Interviewer: What surface of the target does this nanobody cover?

Designer: It covers a helix face and a neighboring loop that leads into a short helix, on a putative methylated-DNA-[protein]-cysteine S-methyltransferase from the Terrabacteria group. All structures and binding outcomes here are computed, not measured.

Interviewer: The target sequence is: MTQSGSTSAPSTSLYQRFYEVVRRIPPGRVATYGQVARVAGYPGYARQVGYALFRLQGQNTDIPWQRVINAQGRISYSPFRLGYDDLQKALLQAEGIHFDAEGQVDLQQFGWDPGEA

The starting nanobody is: QLQLQESGPGLVKPSETLSLTCTVSGGSISNRDYSSGWIRQPPGKGLEWIGHILYTGTTSYEPSLENRVTISVDTSKNQFSLKLSSVTAADTAVYYCARIDLDRKRIHRGQGTLVTVSS

Structure prediction before any mutation:
Amino acid sequence: MTQSGSTSAPSTSLYQRFYEVVRRIPPGRVATYGQVARVAGYPGYARQVGYALFRLQGQNTDIPWQRVINAQGRISYSPFRLGYDDLQKALLQAEGIHFDAEGQVDLQQFGWDPGEA
Amino acid sequence: QLQLQESGPGLVKPSETLSLTCTVSGGSISNRDYSSGWIRQPPGKGLEWIGHILYTGTTSYEPSLENRVTISVDTSKNQFSLKLSSVTAADTAVYYCARIDLDRKRIHRGQGTLVTVSS
Repeated sequence: MTQSGSTSAPSTSLYQRFYEVVRRIPPGRVATYGQVARVAGYPGYARQVGYALFRLQGQNTDIPWQRVINAQGRISYSPFRLGYDDLQKALLQAEGIHFDAEGQVDLQQFGWDPGEA
Repeated sequence: QLQLQESGPGLVKPSETLSLTCTVSGGSISNRDYSSGWIRQPPGKGLEWIGHILYTGTTSYEPSLENRVTISVDTSKNQFSLKLSSVTAADTAVYYCARIDLDRKRIHRGQGTLVTVSS
């Protein structure tokens, strides 16, 4: 631990930790919101991951927010409906992700394994 | 400025092929940072992804439509197209062409065109 107690503001420190985890998801792989939360050290914070990633939509960012989907393997509904569901799908398909007839991604095939070191 | 214009018949008979063209201006259809695609909105429903074609020619389609849909590109006219075969009333929708900026993660849509499938 080279730093201790320096980040106490939950939303700033918390969202940055989620973004660091999401940056690790390689192209052609996906993670669930719950997985991102657990890997970041915040099990049970899946909803907060969703809020953190929603802030990125519509901005120029290199954080691959498109690679995070729900536990059913589906793209989560966006409350603003500005076409970001379609954008996320298009971005994932360009990376080689396959959606079945129900709109689900096979998490066994495309799920990210962060423990492979 | 990137601009997209849908064209094609607004009325298609059941069992026939729906055919639409999107003309792109303000940008090249061959740009590797973009894909070209189609979205539709049936009356009273949300947006439905149809599919897209990458600059490489690789296509990816909505699985429930995959057997009936073809998206193609005409680089000489800076256009891309949608063909949807064997249409039924369920295919009545406003159809939007789209250019997907894969680098900036943005979608650019046309104004949309209503296609009615009716006898």

With each chain numbered sequentially, how do they meet?

Designer: The binder's framework residue Trp49 and CDR2 residues His52, Leu54 and Ser60 lie along the target helix from Asp86 to Ala94. In CDR3, Lys105 reaches target Trp65 and Leu91, while Arg106 meets the loop. This design is our first reference, and any mutant that ranks better replaces it.

Interviewer: What happens with D101S and R106K, both in CDR3?

Designer: The mutant ranks far worse. In the reference, binder Asp101 grazes target Leu91, and Arg106 hydrogen-bonds to the backbone of target Gly58. The mutant has no reliable pose, so its contacts are unknown, but keeping a positive charge at 106 is not enough in this pair.

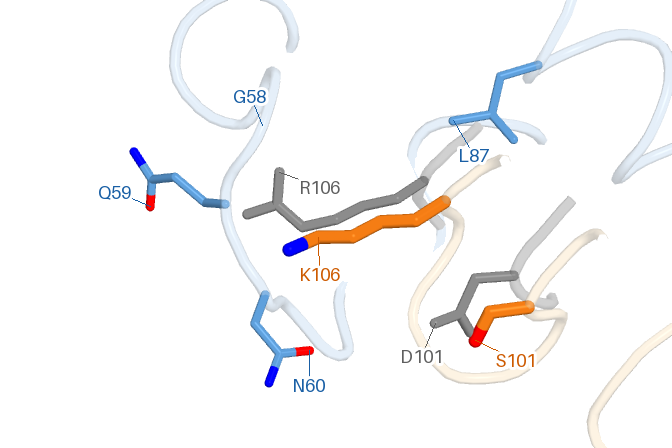
R106K and D101S near target Gly58, Asn60 and Leu87, with old side chains in gray, new ones in orange and target residues in blue. Dashes in these pictures mark polar contacts in a single prediction; a bond that most other predictions lack is treated as absent in the text.

Interviewer: And D101L with R106S?

Designer: Predicted affinity is much lower. The binder trades an acid for a hydrophobic side chain and loses the arginine that reaches target Gly58. No dependable pose emerges, and either change could be responsible.

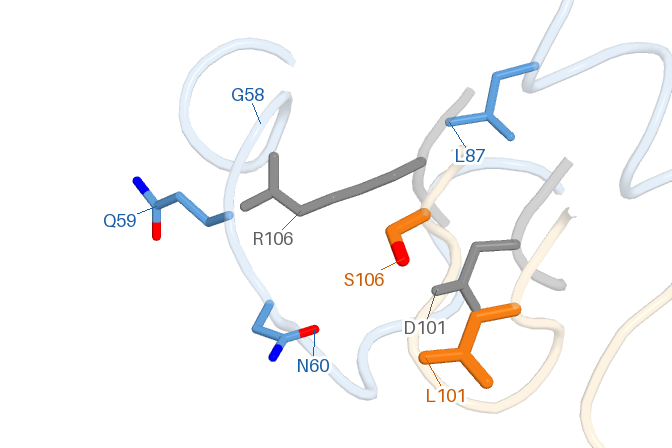
R106S and D101L beside target Gly58, Gln59, Asn60 and Leu87.

Interviewer: What does S60F do in CDR2?

Designer: It is predicted to stabilize the complex, and becomes the reference. Serine hydrogen-bonds to target Gln93; phenylalanine gives up that bond but still rests against the residue, perhaps covering it better with its broad ring. Elsewhere, binder Lys105 gains a hydrogen bond to the backbone of target Thr61, and binder Trp49 loses contact with target Ala90.

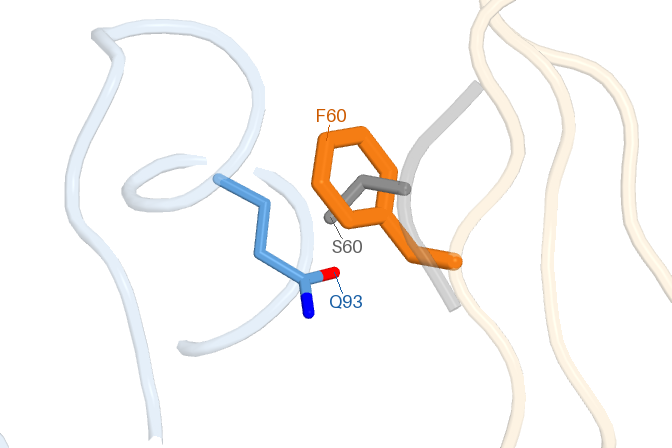
S60F next to target Gln93.

Interviewer: How about L102Q with R106P in CDR3?

Designer: That ranks far worse. In the reference, binder Leu102 sits against target Leu91 and Ala94, while Arg106 now only brushes target Asn60 and Leu87. The mutant cannot be placed reliably. Glutamine may suit the hydrophobic patch poorly, and proline may restrict the loop's shape.

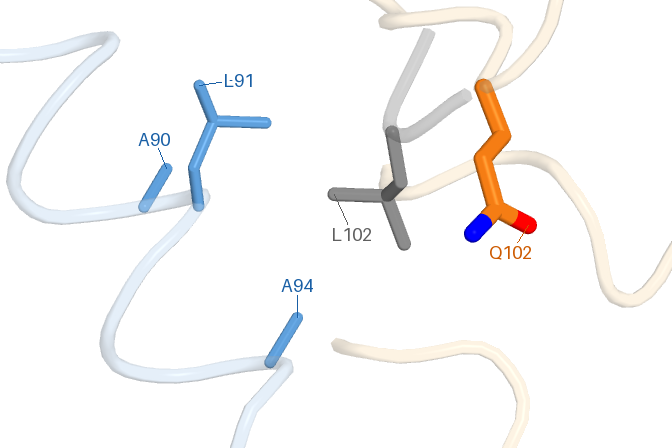
L102Q laid onto the reference pose, near target Ala90, Leu91 and Ala94.

Interviewer: What about R104T with R106A?

Designer: The pair is predicted to destabilize the complex greatly. Binder Arg104 only skims target Gln59 and Asn60, and binder Arg106 is just as lightly engaged, yet replacing them leaves no trustworthy pose. Such faint contacts don't explain the loss.

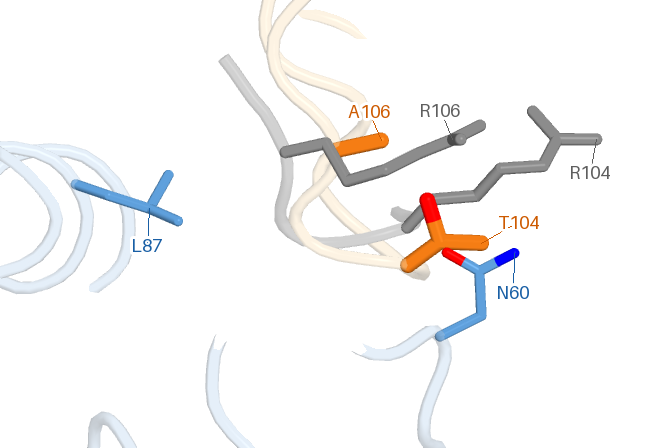
R104T and R106A with target Asn60 and Leu87.

Interviewer: And L102F together with K105E?

Designer: Predicted affinity is far lower, with no clear placement of the binder. Its Lys105 ordinarily bonds to the backbone of target Thr61 and lies against Trp65, Gln66 and Leu91. Glutamate reverses the charge and cannot donate that hydrogen bond, although the bulkier ring at binder position 102 might also contribute.

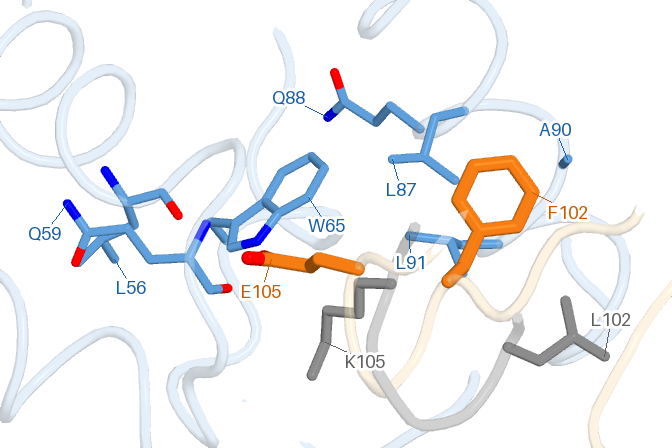
K105E and L102F overlaid on the reference pose, near target Trp65, Leu87 and Leu91.

Interviewer: How does R104S fare alone?

Designer: It ranks far worse. Serine makes the same glancing contact with target Gln59 and Asn60 as arginine, so the contacts offer no explanation. The single change does show that binder Arg104 matters to the prediction, possibly through its charge or length.

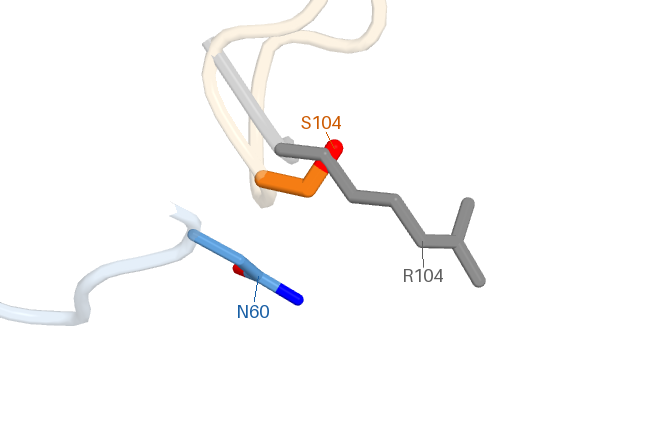
R104S beside target Asn60.

Interviewer: Back in CDR2, what comes of F60Y?

Designer: Predicted affinity is lower. Tyrosine keeps the contact with target Gln93 and adds a hydrogen bond to its backbone. A hydroxyl must shed water to make such a bond, and that cost may outweigh the gain here.

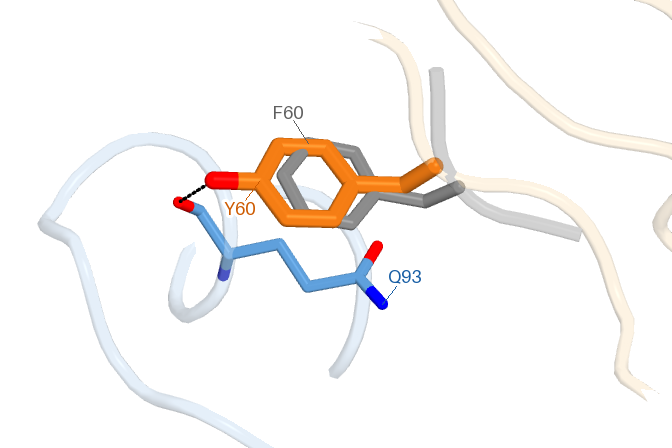
F60Y alongside target Gln93.

Interviewer: What is the effect of R104W?

Designer: It ranks worse. Tryptophan lies against target Asn60 and Thr61, making more contact than arginine does. The penalty is smaller than with serine, which suggests that bulk replaces part of what arginine supplies.

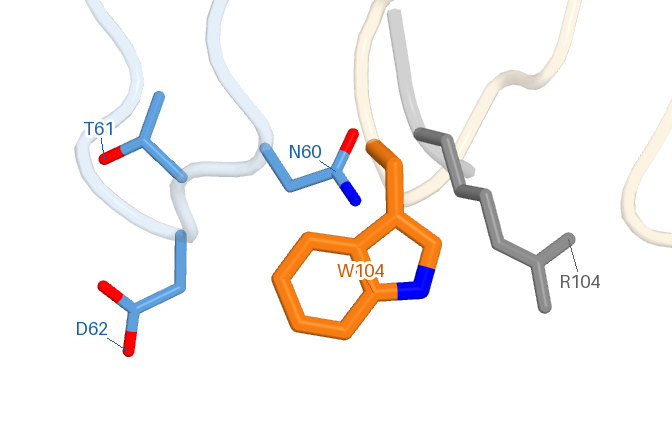
R104W near target Asn60, Thr61 and Asp62.

Interviewer: And H52T in CDR2?

Designer: It is predicted to destabilize the complex severely. Binder His52 rests on target Ala90 and hydrogen-bonds to Gln93 in the reference, whereas the mutant has no convincing pose. Threonine is probably too short to do both jobs.

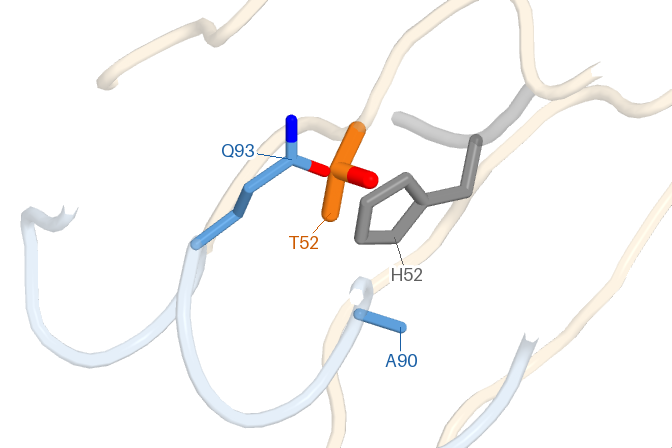
H52T with target Ala90 and Gln93.

Interviewer: What happens with K105R and R106N?

Designer: The mutant ranks far better and becomes the reference. Binder Arg105 keeps lysine's bond to the backbone of target Thr61, extends its packing to Thr61, Ile63 and Pro64, and hydrogen-bonds to Gln66. Its flat guanidinium group, a versatile hydrogen-bond donor, seems to suit this site despite the like charge of target Arg67 nearby.

Binder Asn106 replaces a marginal contact with a hydrogen bond to target Asn60. Binder Arg104 also settles against that asparagine and bonds backbone to backbone with target Thr61. The changes arrive together, so neither gets sole credit.

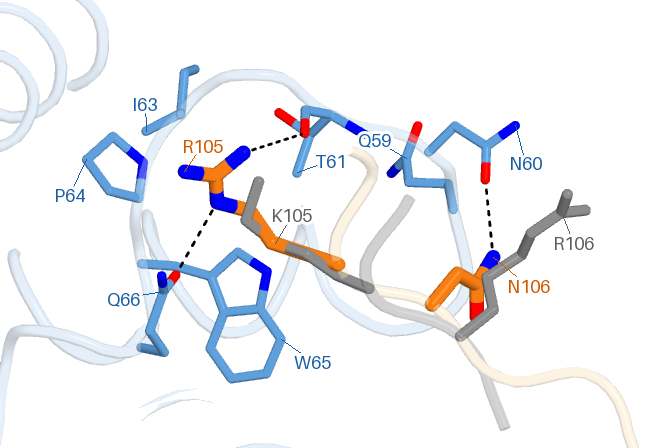
K105R and R106N among target Asn60, Thr61, Ile63, Pro64, Trp65 and Gln66.

Interviewer: How about F60Y with R105M?

Designer: Predicted affinity is much lower, and the pose is uncertain. Methionine is long but cannot reproduce arginine's hydrogen bonds to target Thr61 and Gln66. Tyrosine at binder position 60 is already unfavorable alone, so both changes may contribute.

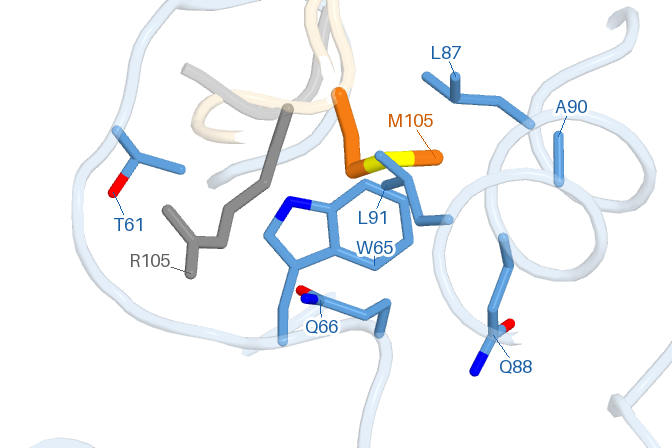
R105M laid onto the reference pose, near target Thr61, Trp65, Gln66 and Leu91.

Interviewer: And F60H with R104T?

Designer: This ranks far worse, without a reliable pose. Histidine offers target Gln93 a smaller, more polar ring. Threonine shortens the side chain lying against target Asn60, and its branching might disturb the backbone bond to Thr61.

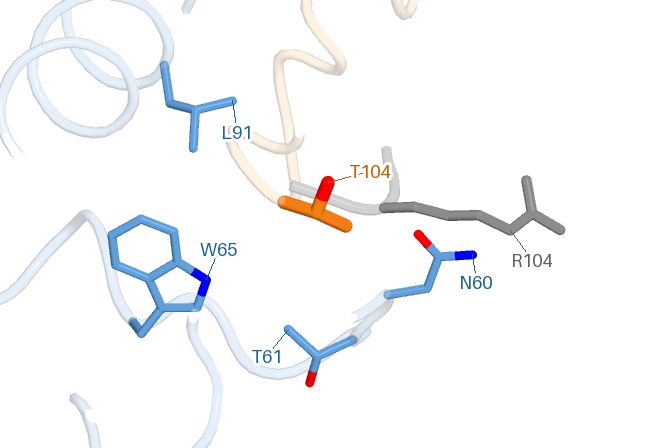
R104T overlaid on the reference pose, with target Asn60, Thr61, Trp65 and Leu91.

Interviewer: What do D103K and I107Y do in CDR3?

Designer: They are predicted to stabilize the complex, and both carry forward into the reference. Binder Ile107 hardly reaches target Leu87, whereas Tyr107 lies against target Tyr84 and Leu87. Binder Trp49 gains contact with target Leu87 and backbone-mediated hydrogen bonds with Gly83 and Asp86. Binder position 103 only grazes target Thr61 either way. The contacts point toward the aromatic ring, but the charge reversal could help too.

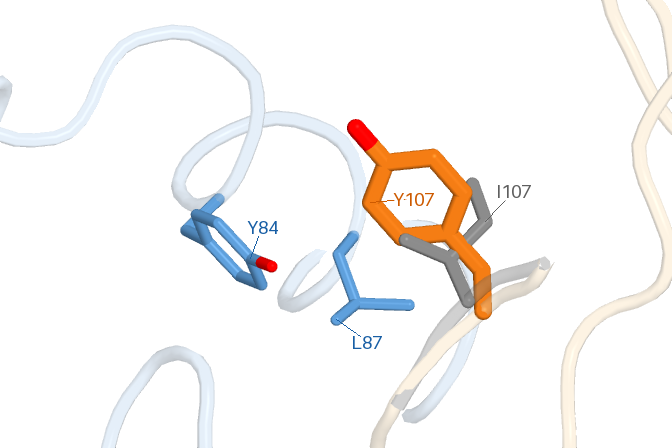
I107Y beside target Tyr84 and Leu87.

Interviewer: What about F60N with D101S?

Designer: Predicted affinity is far lower, and no credible pose remains. Asparagine removes the ring covering target Gln93. Binder Asp101 has little contact with target Leu91, but might support the shape of CDR3; no mutant isolates its role.

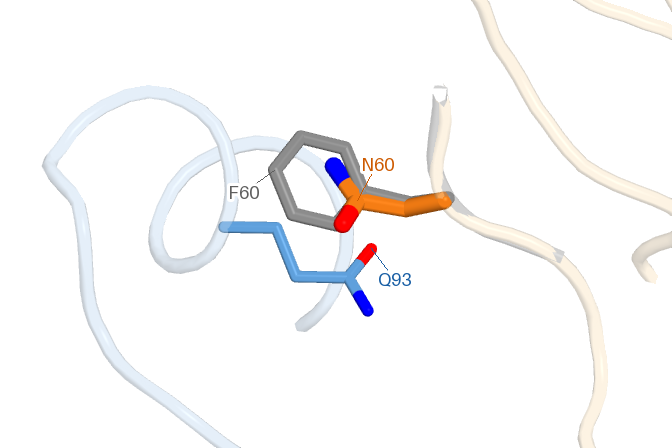
F60N laid onto the reference pose, next to target Gln93.

Interviewer: How does N106G compare?

Designer: It ranks far worse. In this reference, binder Asn106 hydrogen-bonds to target Asn60 and Tyr84, bridging the loop and the helix. Glycine loses those bonds and merely brushes target Leu87. The missing bridge is a likely cause, perhaps along with added flexibility.

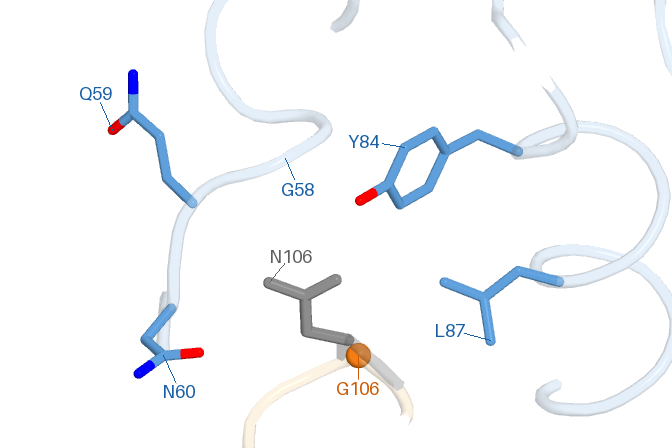
N106G near target Asn60, Tyr84 and Leu87.

Interviewer: And R105F with N106W?

Designer: They are predicted to destabilize the complex substantially. Binder Phe105 keeps much of arginine's packing and makes a backbone hydrogen bond with target Trp65, while binder Trp106 lies against target Gly58, Tyr84 and Leu87. But the original side-chain hydrogen bonds disappear, as does binder Arg104's backbone bond to target Thr61. Binder Glu62 also comes near the like-charged target Asp86. Packing apparently cannot replace the polar network.

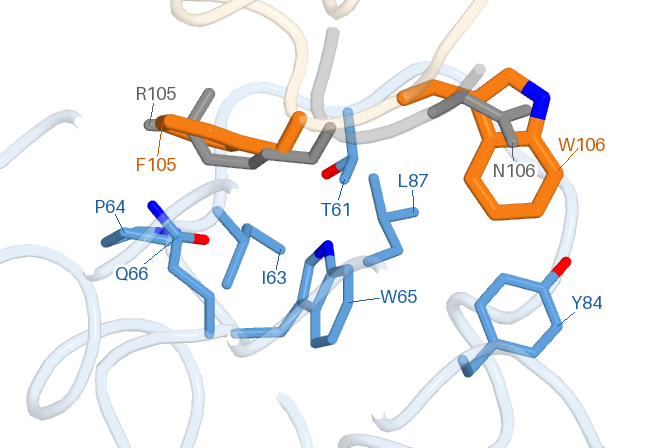
R105F and N106W among target Thr61, Trp65, Gln66, Tyr84 and Leu87.

Interviewer: How does F60Q fare with I100Y in CDR3?

Designer: Predicted affinity is much lower. In the reference, binder Phe60 covers target Gln93, and binder Ile100 lightly meets target Leu87, Ala90 and Leu91. The mutant has no dependable pose. Losing the ring at 60 may hurt, and tyrosine at 100 may crowd the helix, but the effects cannot be separated.

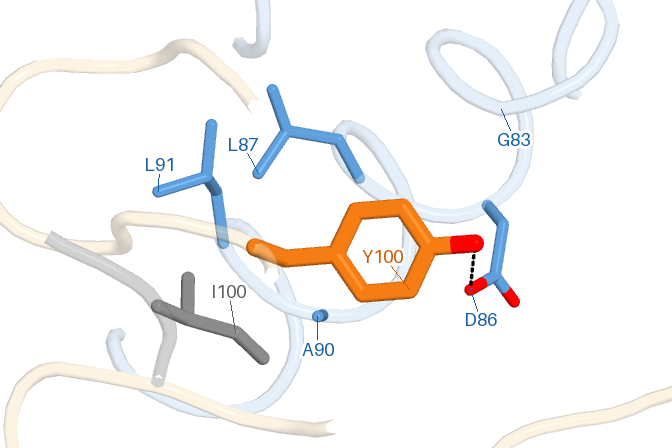
I100Y near target Asp86, Leu87, Ala90 and Leu91.

Interviewer: What comes of R105Y with N106A?

Designer: It ranks far worse. Binder Tyr105 covers target Asp62 through Gln66 and makes a backbone bond with Trp65, but lacks arginine's bonds to Thr61 and Gln66. Binder Ala106 only skims target Leu87. The pose shifts, and the binder loses backbone bonds from Trp49 to target Asp86 and from Arg104 to target Thr61. Again, lost hydrogen bonds are a plausible reason.

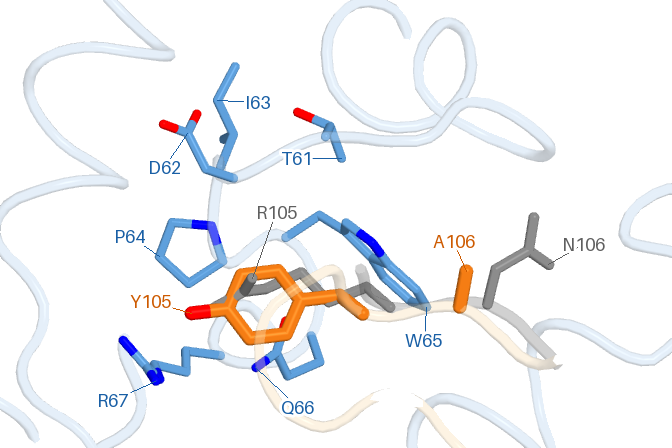
R105Y and N106A with target Thr61, Asp62, Ile63, Pro64, Trp65 and Gln66.

Interviewer: Which design ranks best overall?

Designer: The one carrying S60F, D103K, K105R, R106N and I107Y. It ranks far better than the start, and its interface is confidently predicted. Its sequence is: QLQLQESGPGLVKPSETLSLTCTVSGGSISNRDYSSGWIRQPPGKGLEWIGHILYTGTTFYEPSLENRVTISVDTSKNQFSLKLSSVTAADTAVYYCARIDLKRRNYHRGQGTLVTVSS

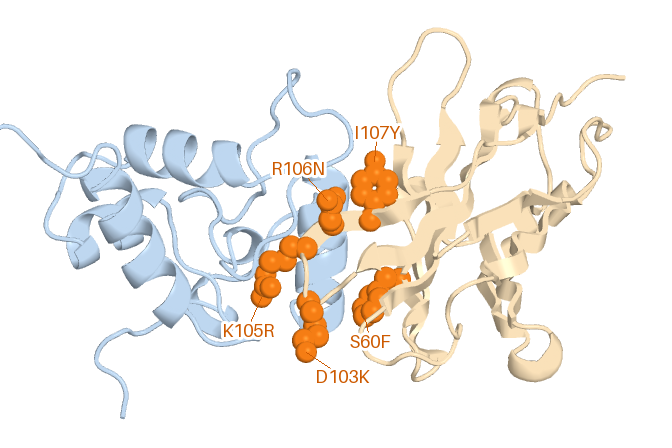
The whole final complex, with the target in pale blue, the binder in pale orange and the side chains that differ from the start as orange spheres.

Interviewer: So what does this target want from a binder?

Designer: The predictions favor a hydrogen-bonding CDR3 against the target loop. That means arginine at binder position 105, reaching target Thr61 and Gln66, and asparagine at 106, linking target Asn60 and Tyr84. Arginine is also preferred at binder position 104, even when its contacts look slight.

Along the helix, they favor rings: binder Phe60 on target Gln93, binder His52 on target Ala90 and Gln93, and probably binder Tyr107 on target Tyr84 and Leu87, though it appears only together with Lys103. Binder Trp49, Leu54 and Leu102 supply further hydrophobic packing, but none is changed alone.

They disfavor shortening binder His52 or Arg104, making position 60 more polar, and exchanging the hydrogen bonds of 105 and 106 for aromatic bulk or very small side chains.